# Helical minibinder variants against a lactose/cellobiose-specific IIA subunit

## Starting design

The target is the PTS system lactose/cellobiose-specific IIA subunit from Erysipelotrichaceae, part of a bacterial sugar-uptake system. The binder is an 88-residue helical minibinder. All structures and binding outcomes here come from computation, not from experiment.

Target sequence: MIIANAGDGKSSCMEALDYAEAGDWEAARQALAVADEAIVKAHEIHTKLLVEEARDPAALPMTMMLIHASNHLTAAEVSREFAERLLKMQVQKNGEEVK

Starting design: SDEEIRRYYRAYLQFLLGDSADELNFALYIAGKTGDERLKELAREARKHYKAFRDALRRGDLARSARHWKRFAAVMKKWYAVLHRLMQ

Backbone model:
């Protein structure tokens, strides 16, 4: 669940950049919004799993999966920052070329 | 400028390369521990796309690099789905 949502977030970030390259700024913004939603969902699930682990700690595989999931969530957040900055740069460049 | 955008996009792909390397190492390790043939096959497929991603990035072919990363990501999504089912 966390990993799937984090992965969806990263993919939506790349999709946003594809739309921006095609000049579809609204689709790019929409894809970034989808990425944000996926990241929020991943964060909510991550918090719930930490509570569940405290209640009934699992063996090492559960703990390793949570650490791995946290790394993916962080990577998705970094991906969003990159994608947002790139989108802004491309919109600004396009505005300069529209005379 | 185009140069600034390209430089920043390359930085993003470099970040994804490091993230993908860690993900692949995890996938290969887990596949080996479980012995599951589906996990092994998908991890090997992901490794192929990772190498193509890395090699294209080294050449500065950012478009091809991104395409291979997308393929790597798609394979990893399948890999996690298989792992999730095995853990249930």
């Amino acid at each position: 669940m966390i990993i799937a949502n984090a992965g969806d977030g990263k993919s939506s970030c790349m999709e946003a950049l594809d739309y921006a390259e095609a000049g579809d700024w609204e689709a790019a913004r929409q894809a970034l919004a989808v990425a944000d939603e996926a990241i929020v969902k991943a964060h909510e699930i991550h918090t719930k799993l930490l509570v569940e682990e405290a209640r009934d700690p699992a063996a090492l595989p559960m703990t390793m999966m949570l650490i791995h999931a946290s790394n993916h969530l962080t990577a998705a957040e970094v991906s969003r920052e990159f994608a947002e900055r790139l989108l802004k740069m491309q919109v600004q460049k396009n505005g300069e070329e529209v005379k | 400028s185009d140069e600034e955008i390209r430089r920043y996009y390359r930085a993003y792909l470099q970040f994804l390369l490091g993230d993908s390397a860690d993900e692949l190492n995890f996938a290969l390790y887990i596949a080996g521990k479980t012995g599951d043939e589906r996990l092994k096959e998908l991890a090997r497929e992901a490794r192929k796309h990772y190498k193509a991603f890395r090699d294209a990035l080294r050449r500065g072919d950012l478009a091809r690099s991104a395409r291979h990363w997308k393929r790597f990501a798609a394979v990893m999504k399948k890999w996690y789905a298989v792992l999730h089912r095995l853990m249930q």

Binder helices 1 and 3 form the modelled interface. Along helix 1, Ile5, Tyr8, Tyr9, Tyr12 and Phe15 cover a largely greasy target surface that includes Leu17, Ala75, Val78, Phe82, Leu86 and Met89. Further along, Glu23 and Phe26 reach the target's His72, His68 and Met65. On helix 3, Ala66, Trp69 and Lys70 meet the target's Met14, while Tyr80 sits near Ile3, His68 and His72. Charge pairs surround this core: binder Asp2 with target Lys93, Asp19 with Lys10, Lys70 with Asp18, and Lys77 with Asp8.

Each variant below is compared with the working design, the best version reached so far.

## Tyr8Leu

Binder Tyr8, near the start of helix 1, lies against the target's Phe82, Arg85, Leu86 and Met89. The mutation replaces its aromatic ring and hydroxyl with a smaller, purely aliphatic side chain.

The variant is predicted to bind more tightly, and Leu8 enters the working design. Leu8 keeps its contacts with Phe82, Arg85 and Leu86 but gives up Met89. A compact greasy side chain probably suits this mostly nonpolar patch better than a bulky one with a polar end.

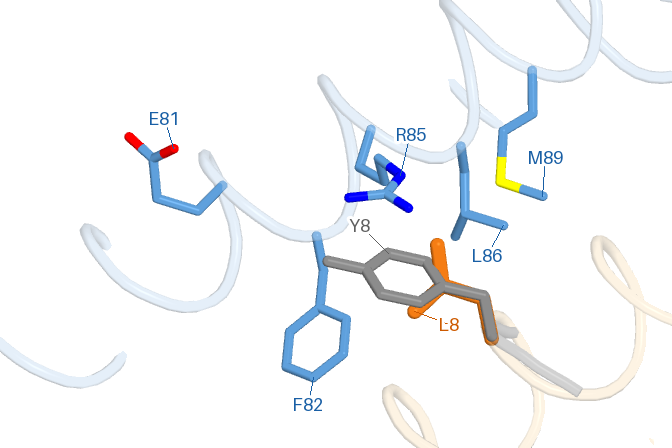
Close-up of Tyr8Leu with target residues Phe82, Arg85, Leu86 and Met89; the old side chain is gray, the new one orange and the target's residues blue. These views use one predicted model apiece and draw its polar contacts as dashes; the text counts only contacts that most of the models share.

## Glu4His and Ala73Tyr

Binder Glu4 has only marginal contact with the target's Met89. Ala73, on helix 3, just reaches the target's Ser11. The two mutations bring in an imidazole and a large phenol.

Predicted affinity is essentially unchanged, so neither mutation is kept. His4 still only brushes Met89. Tyr73 touches Gly7 and Ser11, and hydrogen-bonds to Asp8 and to the backbone of Gly7 and Asp8. Meanwhile, Glu23 and Tyr80 lose their hydrogen bonds to His72, which may offset the new polar contacts.

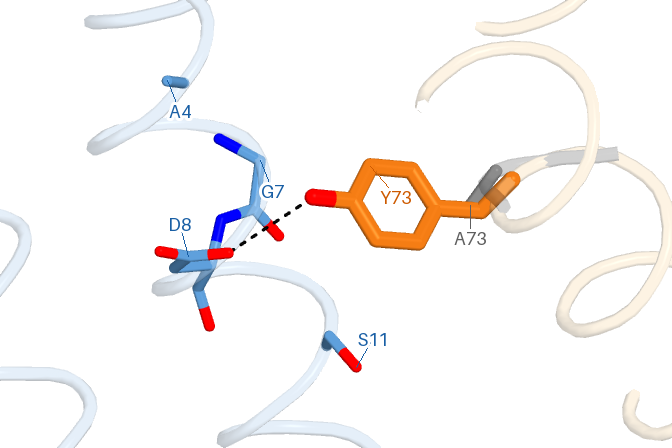
Close-up of Ala73Tyr with target residues Gly7, Asp8 and Ser11.

## Ala21Leu

Ala21 is on helix 1 but makes no lasting contact with the target. The mutation adds aliphatic bulk there.

The score barely separates this variant from the working design, which stands as it is. Leu21 finds no steady target contact either, and binder Tyr80 loses its contact with His68. Extra greasy surface probably brings little where the target is out of reach.

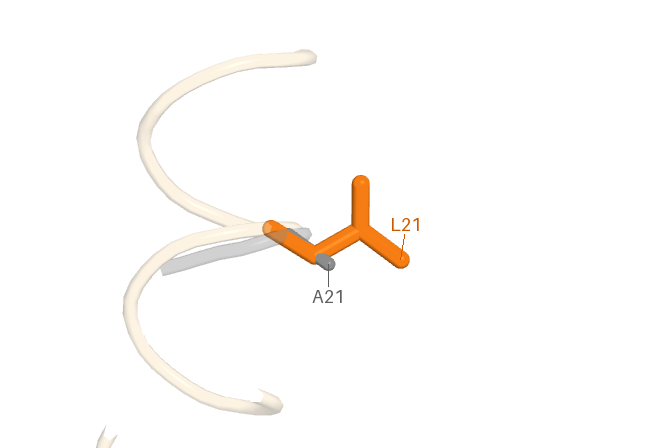
Close-up of Ala21Leu, where no target residue is close enough to be drawn.

## Ile5Leu and Leu16Tyr

Binder Ile5 rests against the target's Met89, Gln90 and Lys93. Leu16, farther along helix 1, lightly touches Met14 and Ser79. One mutation moves a branch point within a side chain of the same size; the other introduces a large aromatic ring.

The pair comes out far behind in the prediction and is dropped. The model no longer places the binder reliably, so there are no new contacts to interpret. The added bulk at position 16 may be hard to fit, but the two mutations are not separated here.

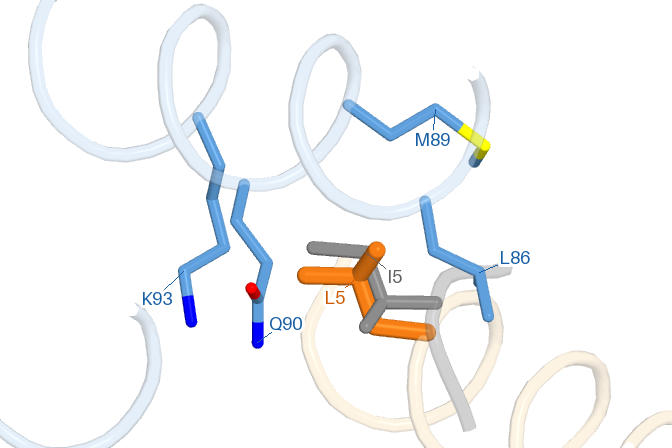
Close-up of Ile5Leu with target residues Leu86, Met89, Gln90 and Lys93.

## Glu23Leu

Binder Glu23 both touches and hydrogen-bonds to the target's His72. Leucine keeps a similar size but removes the charge and the hydrogen-bonding ability.

By the score, the variant is level with the working design, and Glu23 stays. Leu23 still lies against His72, although its hydrogen bond is gone and so is the one from Tyr80. Retained nonpolar contact may compensate for the lost polar ones.

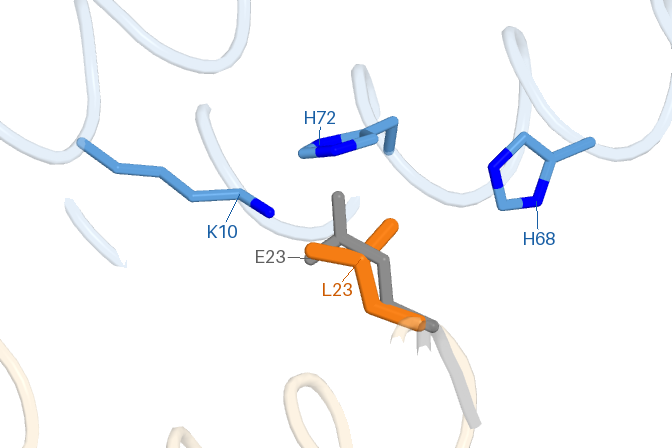
Close-up of Glu23Leu with target residues Lys10, His68 and His72.

## Tyr12Met and Phe15Gln

These binder residues sit in the middle of the helix 1 contact. Tyr12 covers the target's Leu17, Ser79 and Phe82 and hydrogen-bonds to Ser79; Phe15 meets Ala75, Val78 and Phe82. The mutations exchange one ring for a flexible thioether and the other for a polar amide.

Together they are expected to hurt badly, and the working design does not change. The model finds no dependable placement for the variant. Losing two aromatic side chains from a greasy centre is a likely cause, though their shares cannot be told apart.

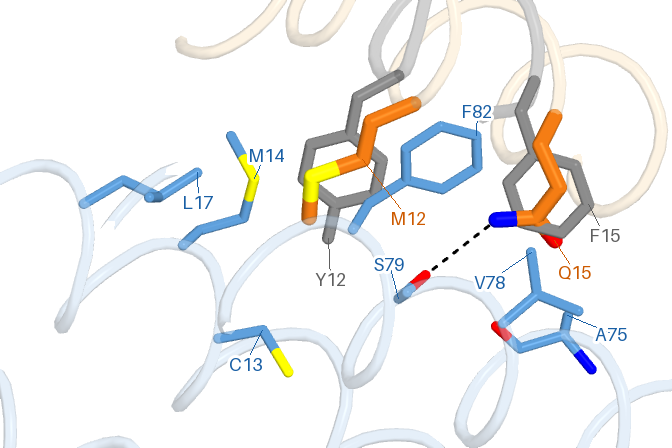
Close-up of Tyr12Met and Phe15Gln with target residues Leu17, Ala75, Val78, Ser79 and Phe82.

## Tyr12Val and Leu83Phe

Binder Tyr12 is changed again, this time to a small branched side chain. On helix 3, Leu83, which touches the target's Met65, becomes a larger aromatic residue.

This variant is predicted to bind much more weakly and is set aside. Again the modelled placement is unreliable. Valine is too short to replace all of tyrosine's contacts, which may explain the loss, but a contribution from Phe83 remains possible.

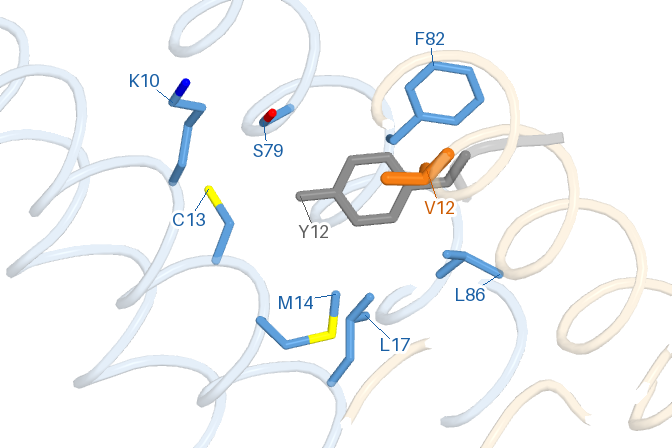
Close-up of Tyr12Val, laid onto the earlier design's pose, with target residues Leu17, Ser79, Phe82 and Leu86.

## Ala11Leu

Ala11 on binder helix 1 has slight contact with the target's Phe82. Leucine offers more nonpolar surface at the same place.

Predicted affinity is about the same, so Ala11 remains. Leu11 also does no more than skim Phe82. The added bulk apparently gains too little contact to matter.

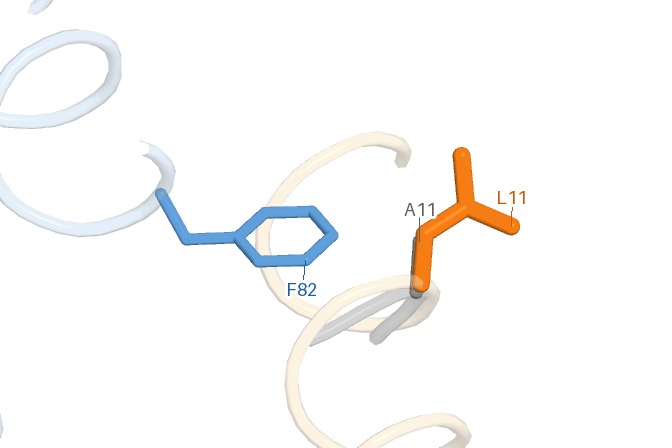
Close-up of Ala11Leu with target residue Phe82.

## Leu16Met and Lys70Leu

Binder Leu16 lightly touches the target's Met14 and Ser79, while Lys70 lies on Met14 and forms a salt bridge with Asp18. The mutations place a flexible side chain at 16 and remove the charge at 70.

Neither side comes out ahead in the prediction, and both original residues stay. Met16 now contacts Lys10, and Leu70 contacts Ser11, Met14 and Glu15. Binder Tyr12 and Leu13 also gain contact with Met14, but Glu23 loses its hydrogen bond to His72 and Tyr80 its contact with His68. New nonpolar contact may balance the missing charge pair.

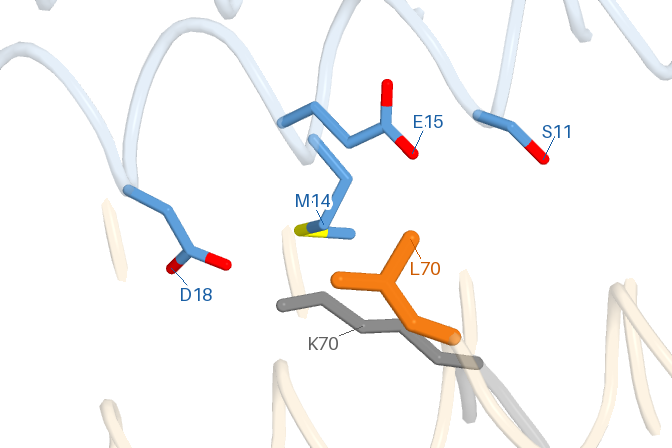
Close-up of Lys70Leu with target residues Ser11, Met14, Glu15 and Asp18.

## Ile5Trp

Binder Ile5, against the target's Met89, Gln90 and Lys93, is now replaced alone by a much larger aromatic residue.

The variant is neither superior nor inferior by the score, and Ile5 is retained. Trp5 touches Leu86, Met89 and Gln90, and its side chain hydrogen-bonds to the backbone of Leu86. It gives up Lys93, so the exchange of contacts may be roughly even.

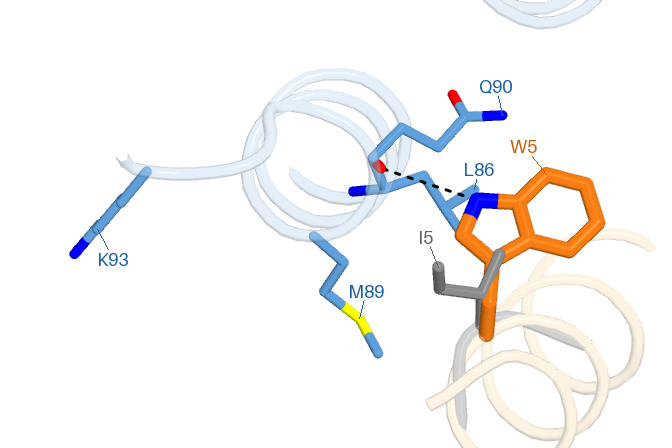
Close-up of Ile5Trp with target residues Leu86, Met89, Gln90 and Lys93.

## Glu23Asp and Phe26Tyr

Binder Glu23 touches and hydrogen-bonds to the target's His72; Phe26 lies against Met65 and His68. The first mutation shortens an acidic side chain, and the second adds a hydroxyl to an aromatic ring.

The pair is superior by the score, and both mutations join Leu8 in the working design. Asp23 hydrogen-bonds to both His68 and His72, while Tyr26 keeps His68 but loses Met65. An acidic group shared between two histidines is a plausible source of the gain, although the variant does not isolate it from Tyr26.

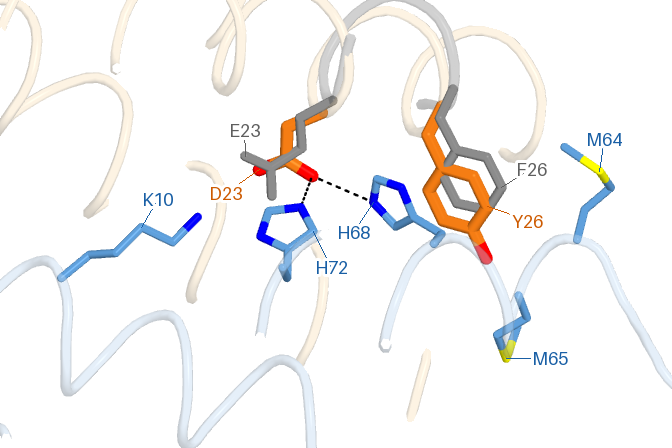
Close-up of Glu23Asp and Phe26Tyr with target residues Met65, His68 and His72.

## Leu8Tyr and Lys77His

Binder Leu8 touches the target's Phe82, Arg85 and Leu86, and Lys77 on helix 3 forms a salt bridge with Asp8. Position 8 returns to its original tyrosine, while position 77 receives a shorter, less strongly basic side chain.

The variant comes out behind in the prediction, so Leu8 and Lys77 stay. Tyr8 regains Met89, but His77 has no steady target contact. The lost charge pair may contribute, as may the return of tyrosine, which also trails leucine in the single-mutation comparison.

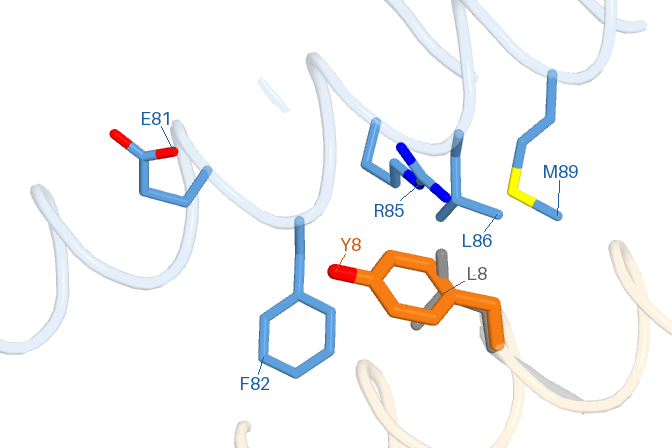
Close-up of Leu8Tyr with target residues Phe82, Arg85, Leu86 and Met89.

## Asp22Asn and Ile30Gln

Binder Asp22 has a fleeting contact with the target's His68. Ile30 makes no steady target contact. One mutation removes a negative charge, and the other turns a greasy side chain polar.

Predicted affinity is higher, and Asn22 and Gln30 are both carried forward. Asn22 remains at the margin, near His68 and Asn71, and Gln30 still touches nothing on the target. Tyr80 gains a hydrogen bond to His72, but these contacts do not clearly explain the improvement or show which mutation matters.

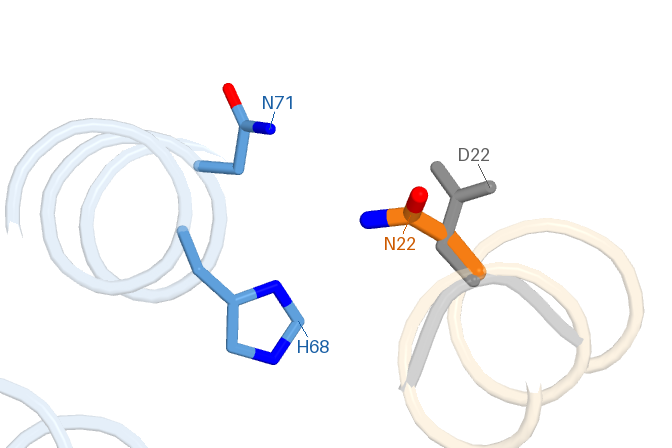
Close-up of Asp22Asn with target residues His68 and Asn71.

## Asp2Ser and Ile5Gln

At the start of helix 1, binder Asp2 touches and forms a salt bridge with the target's Lys93, while Ile5 contacts Met89, Gln90 and Lys93. The mutations swap a charged side chain for a small hydroxyl and an aliphatic one for an amide.

The prediction shows no meaningful difference, and the original pair is kept. Ser2 hydrogen-bonds to Lys93; Gln5 touches Met89 and hydrogen-bonds to Gln90. Polar contacts seem able to stand in for the former ones at this edge.

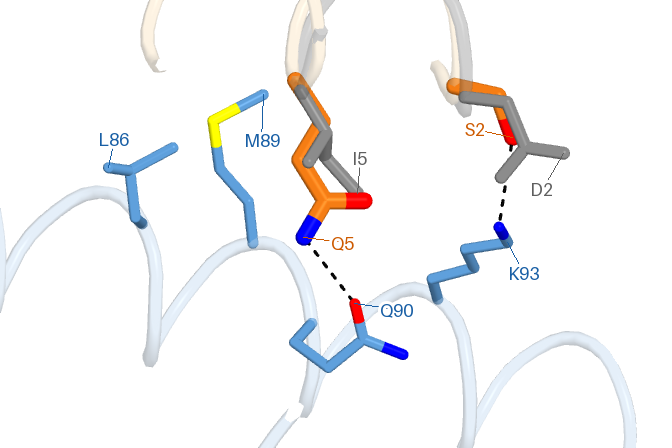
Close-up of Ile5Gln and Asp2Ser with target residues Met89, Gln90 and Lys93.

## Glu4Ile

Binder Glu4, at the margin of the target's Met89, is changed to a branched aliphatic residue.

The variant scores on a par with the working design, which keeps Glu4. Ile4 makes fuller contact with Met89, as its nonpolar character would suggest, yet one more contact at this edge seems to add little.

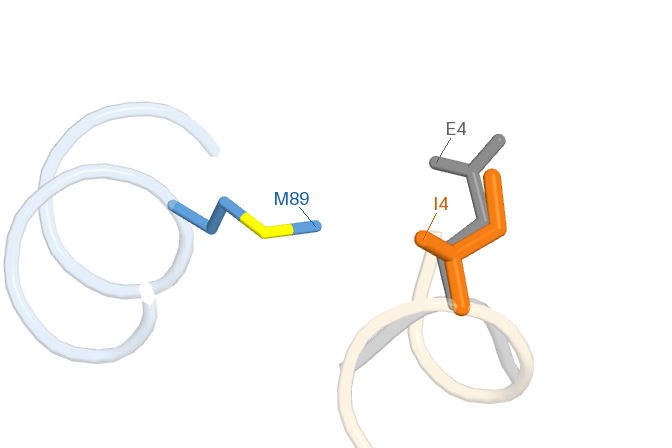
Close-up of Glu4Ile with target residue Met89.

## Phe15Ser and Asp23Gly

Binder Phe15 fills the space beside the target's Ala75, Val78 and Phe82. Asp23 touches and hydrogen-bonds to His68 and His72. The mutations leave a small hydroxyl at one position and no side chain at the other.

The pair is expected to hurt severely and is rejected. The model offers no trustworthy placement. Both mutations strip away interface contacts, so the loss is unsurprising, but it cannot be divided between them.

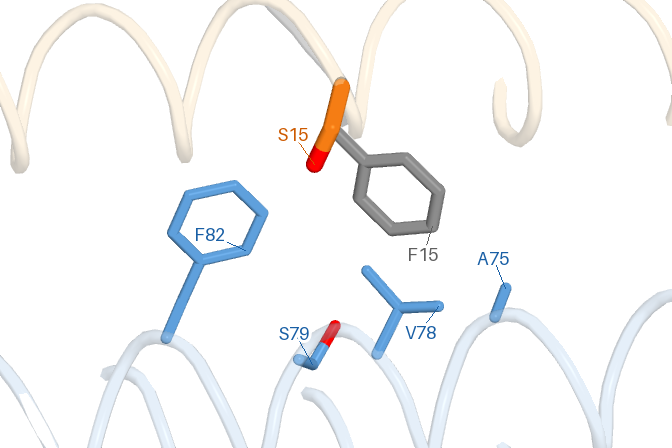
Close-up of Phe15Ser with target residues Ala75, Val78, Ser79 and Phe82.

## Phe15Leu

Here Phe15 changes alone, from an aromatic ring to a smaller aliphatic side chain, against the same target residues: Ala75, Val78 and Phe82.

Predicted affinity is much lower, and Phe15 stays. Leu15 holds on to Val78 but loses Ala75 and Phe82. Greasiness alone therefore seems insufficient; the size and aromatic character of phenylalanine probably matter.

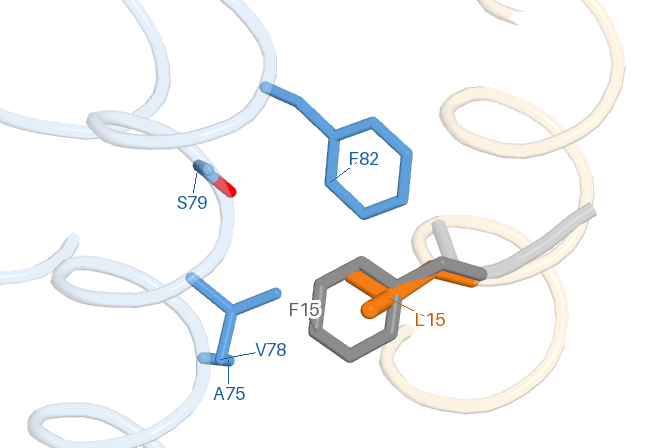
Close-up of Phe15Leu with target residues Ala75, Val78 and Phe82.

## Lys70Thr

Binder Lys70, which contacts the target's Met14 and pairs with Asp18, is replaced alone by a short, uncharged side chain.

The outcome is a near tie, and Lys70 remains. Thr70 just reaches Met14, and the salt bridge is gone. This exposed charge pair probably adds little net predicted binding.

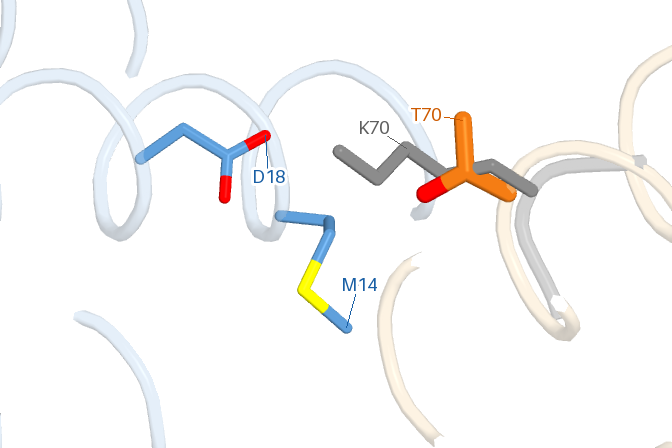
Close-up of Lys70Thr with target residues Met14 and Asp18.

## Overall best design

The best design carries Tyr8Leu, Asp22Asn, Glu23Asp, Phe26Tyr and Ile30Gln. It is predicted to bind far more tightly than the starting design.

Final design: SDEEIRRLYRAYLQFLLGDSANDLNYALYQAGKTGDERLKELAREARKHYKAFRDALRRGDLARSARHWKRFAAVMKKWYAVLHRLMQ

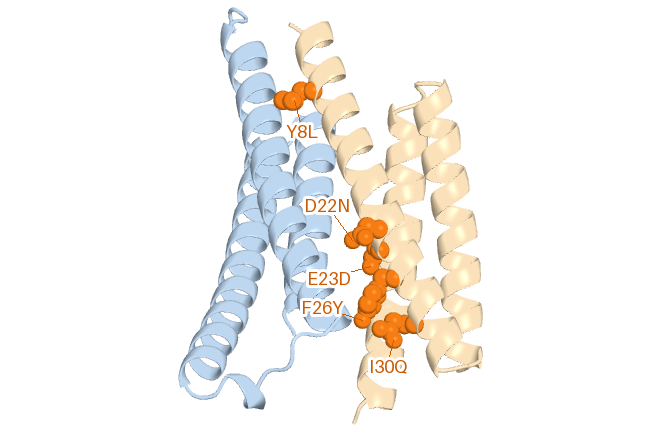
The whole final complex, with the target in pale blue, the binder in pale orange and the side chains that differ from the start as orange spheres.

## What this target wants from a binder

The predictions favor a greasy helix 1 centred on Phe15, set against the target's Ala75, Val78 and Phe82. This position needs a large aromatic side chain: even leucine alone is costly. Tyr12 beside it also looks important, since both variants that replace it fail badly, but each carries a second mutation. At position 8, compact leucine is favored over tyrosine.

Near the target's His68 and His72, the predictions favor aspartate at position 23 together with tyrosine at 26, without showing which matters more. Leucine at 23 is tolerated in the starting residue's place, so an acid there is not strictly required. Asn22 and Gln30 help as a pair for reasons the contacts leave open.

The edges are more forgiving. Position 5 accepts tryptophan, and also glutamine alongside Ser2; position 70 accepts threonine, and also leucine alongside Met16. Added bulk at positions 4, 11 and 21 brings no clear benefit. Lys77 is best kept, with some doubt, because its replacement is tested only together with Tyr8.

Above all, the predictions advise against shrinking Phe15 or making it polar. They also urge caution with Tyr12 and with a bulky ring at position 16, where the evidence comes only from combined mutations.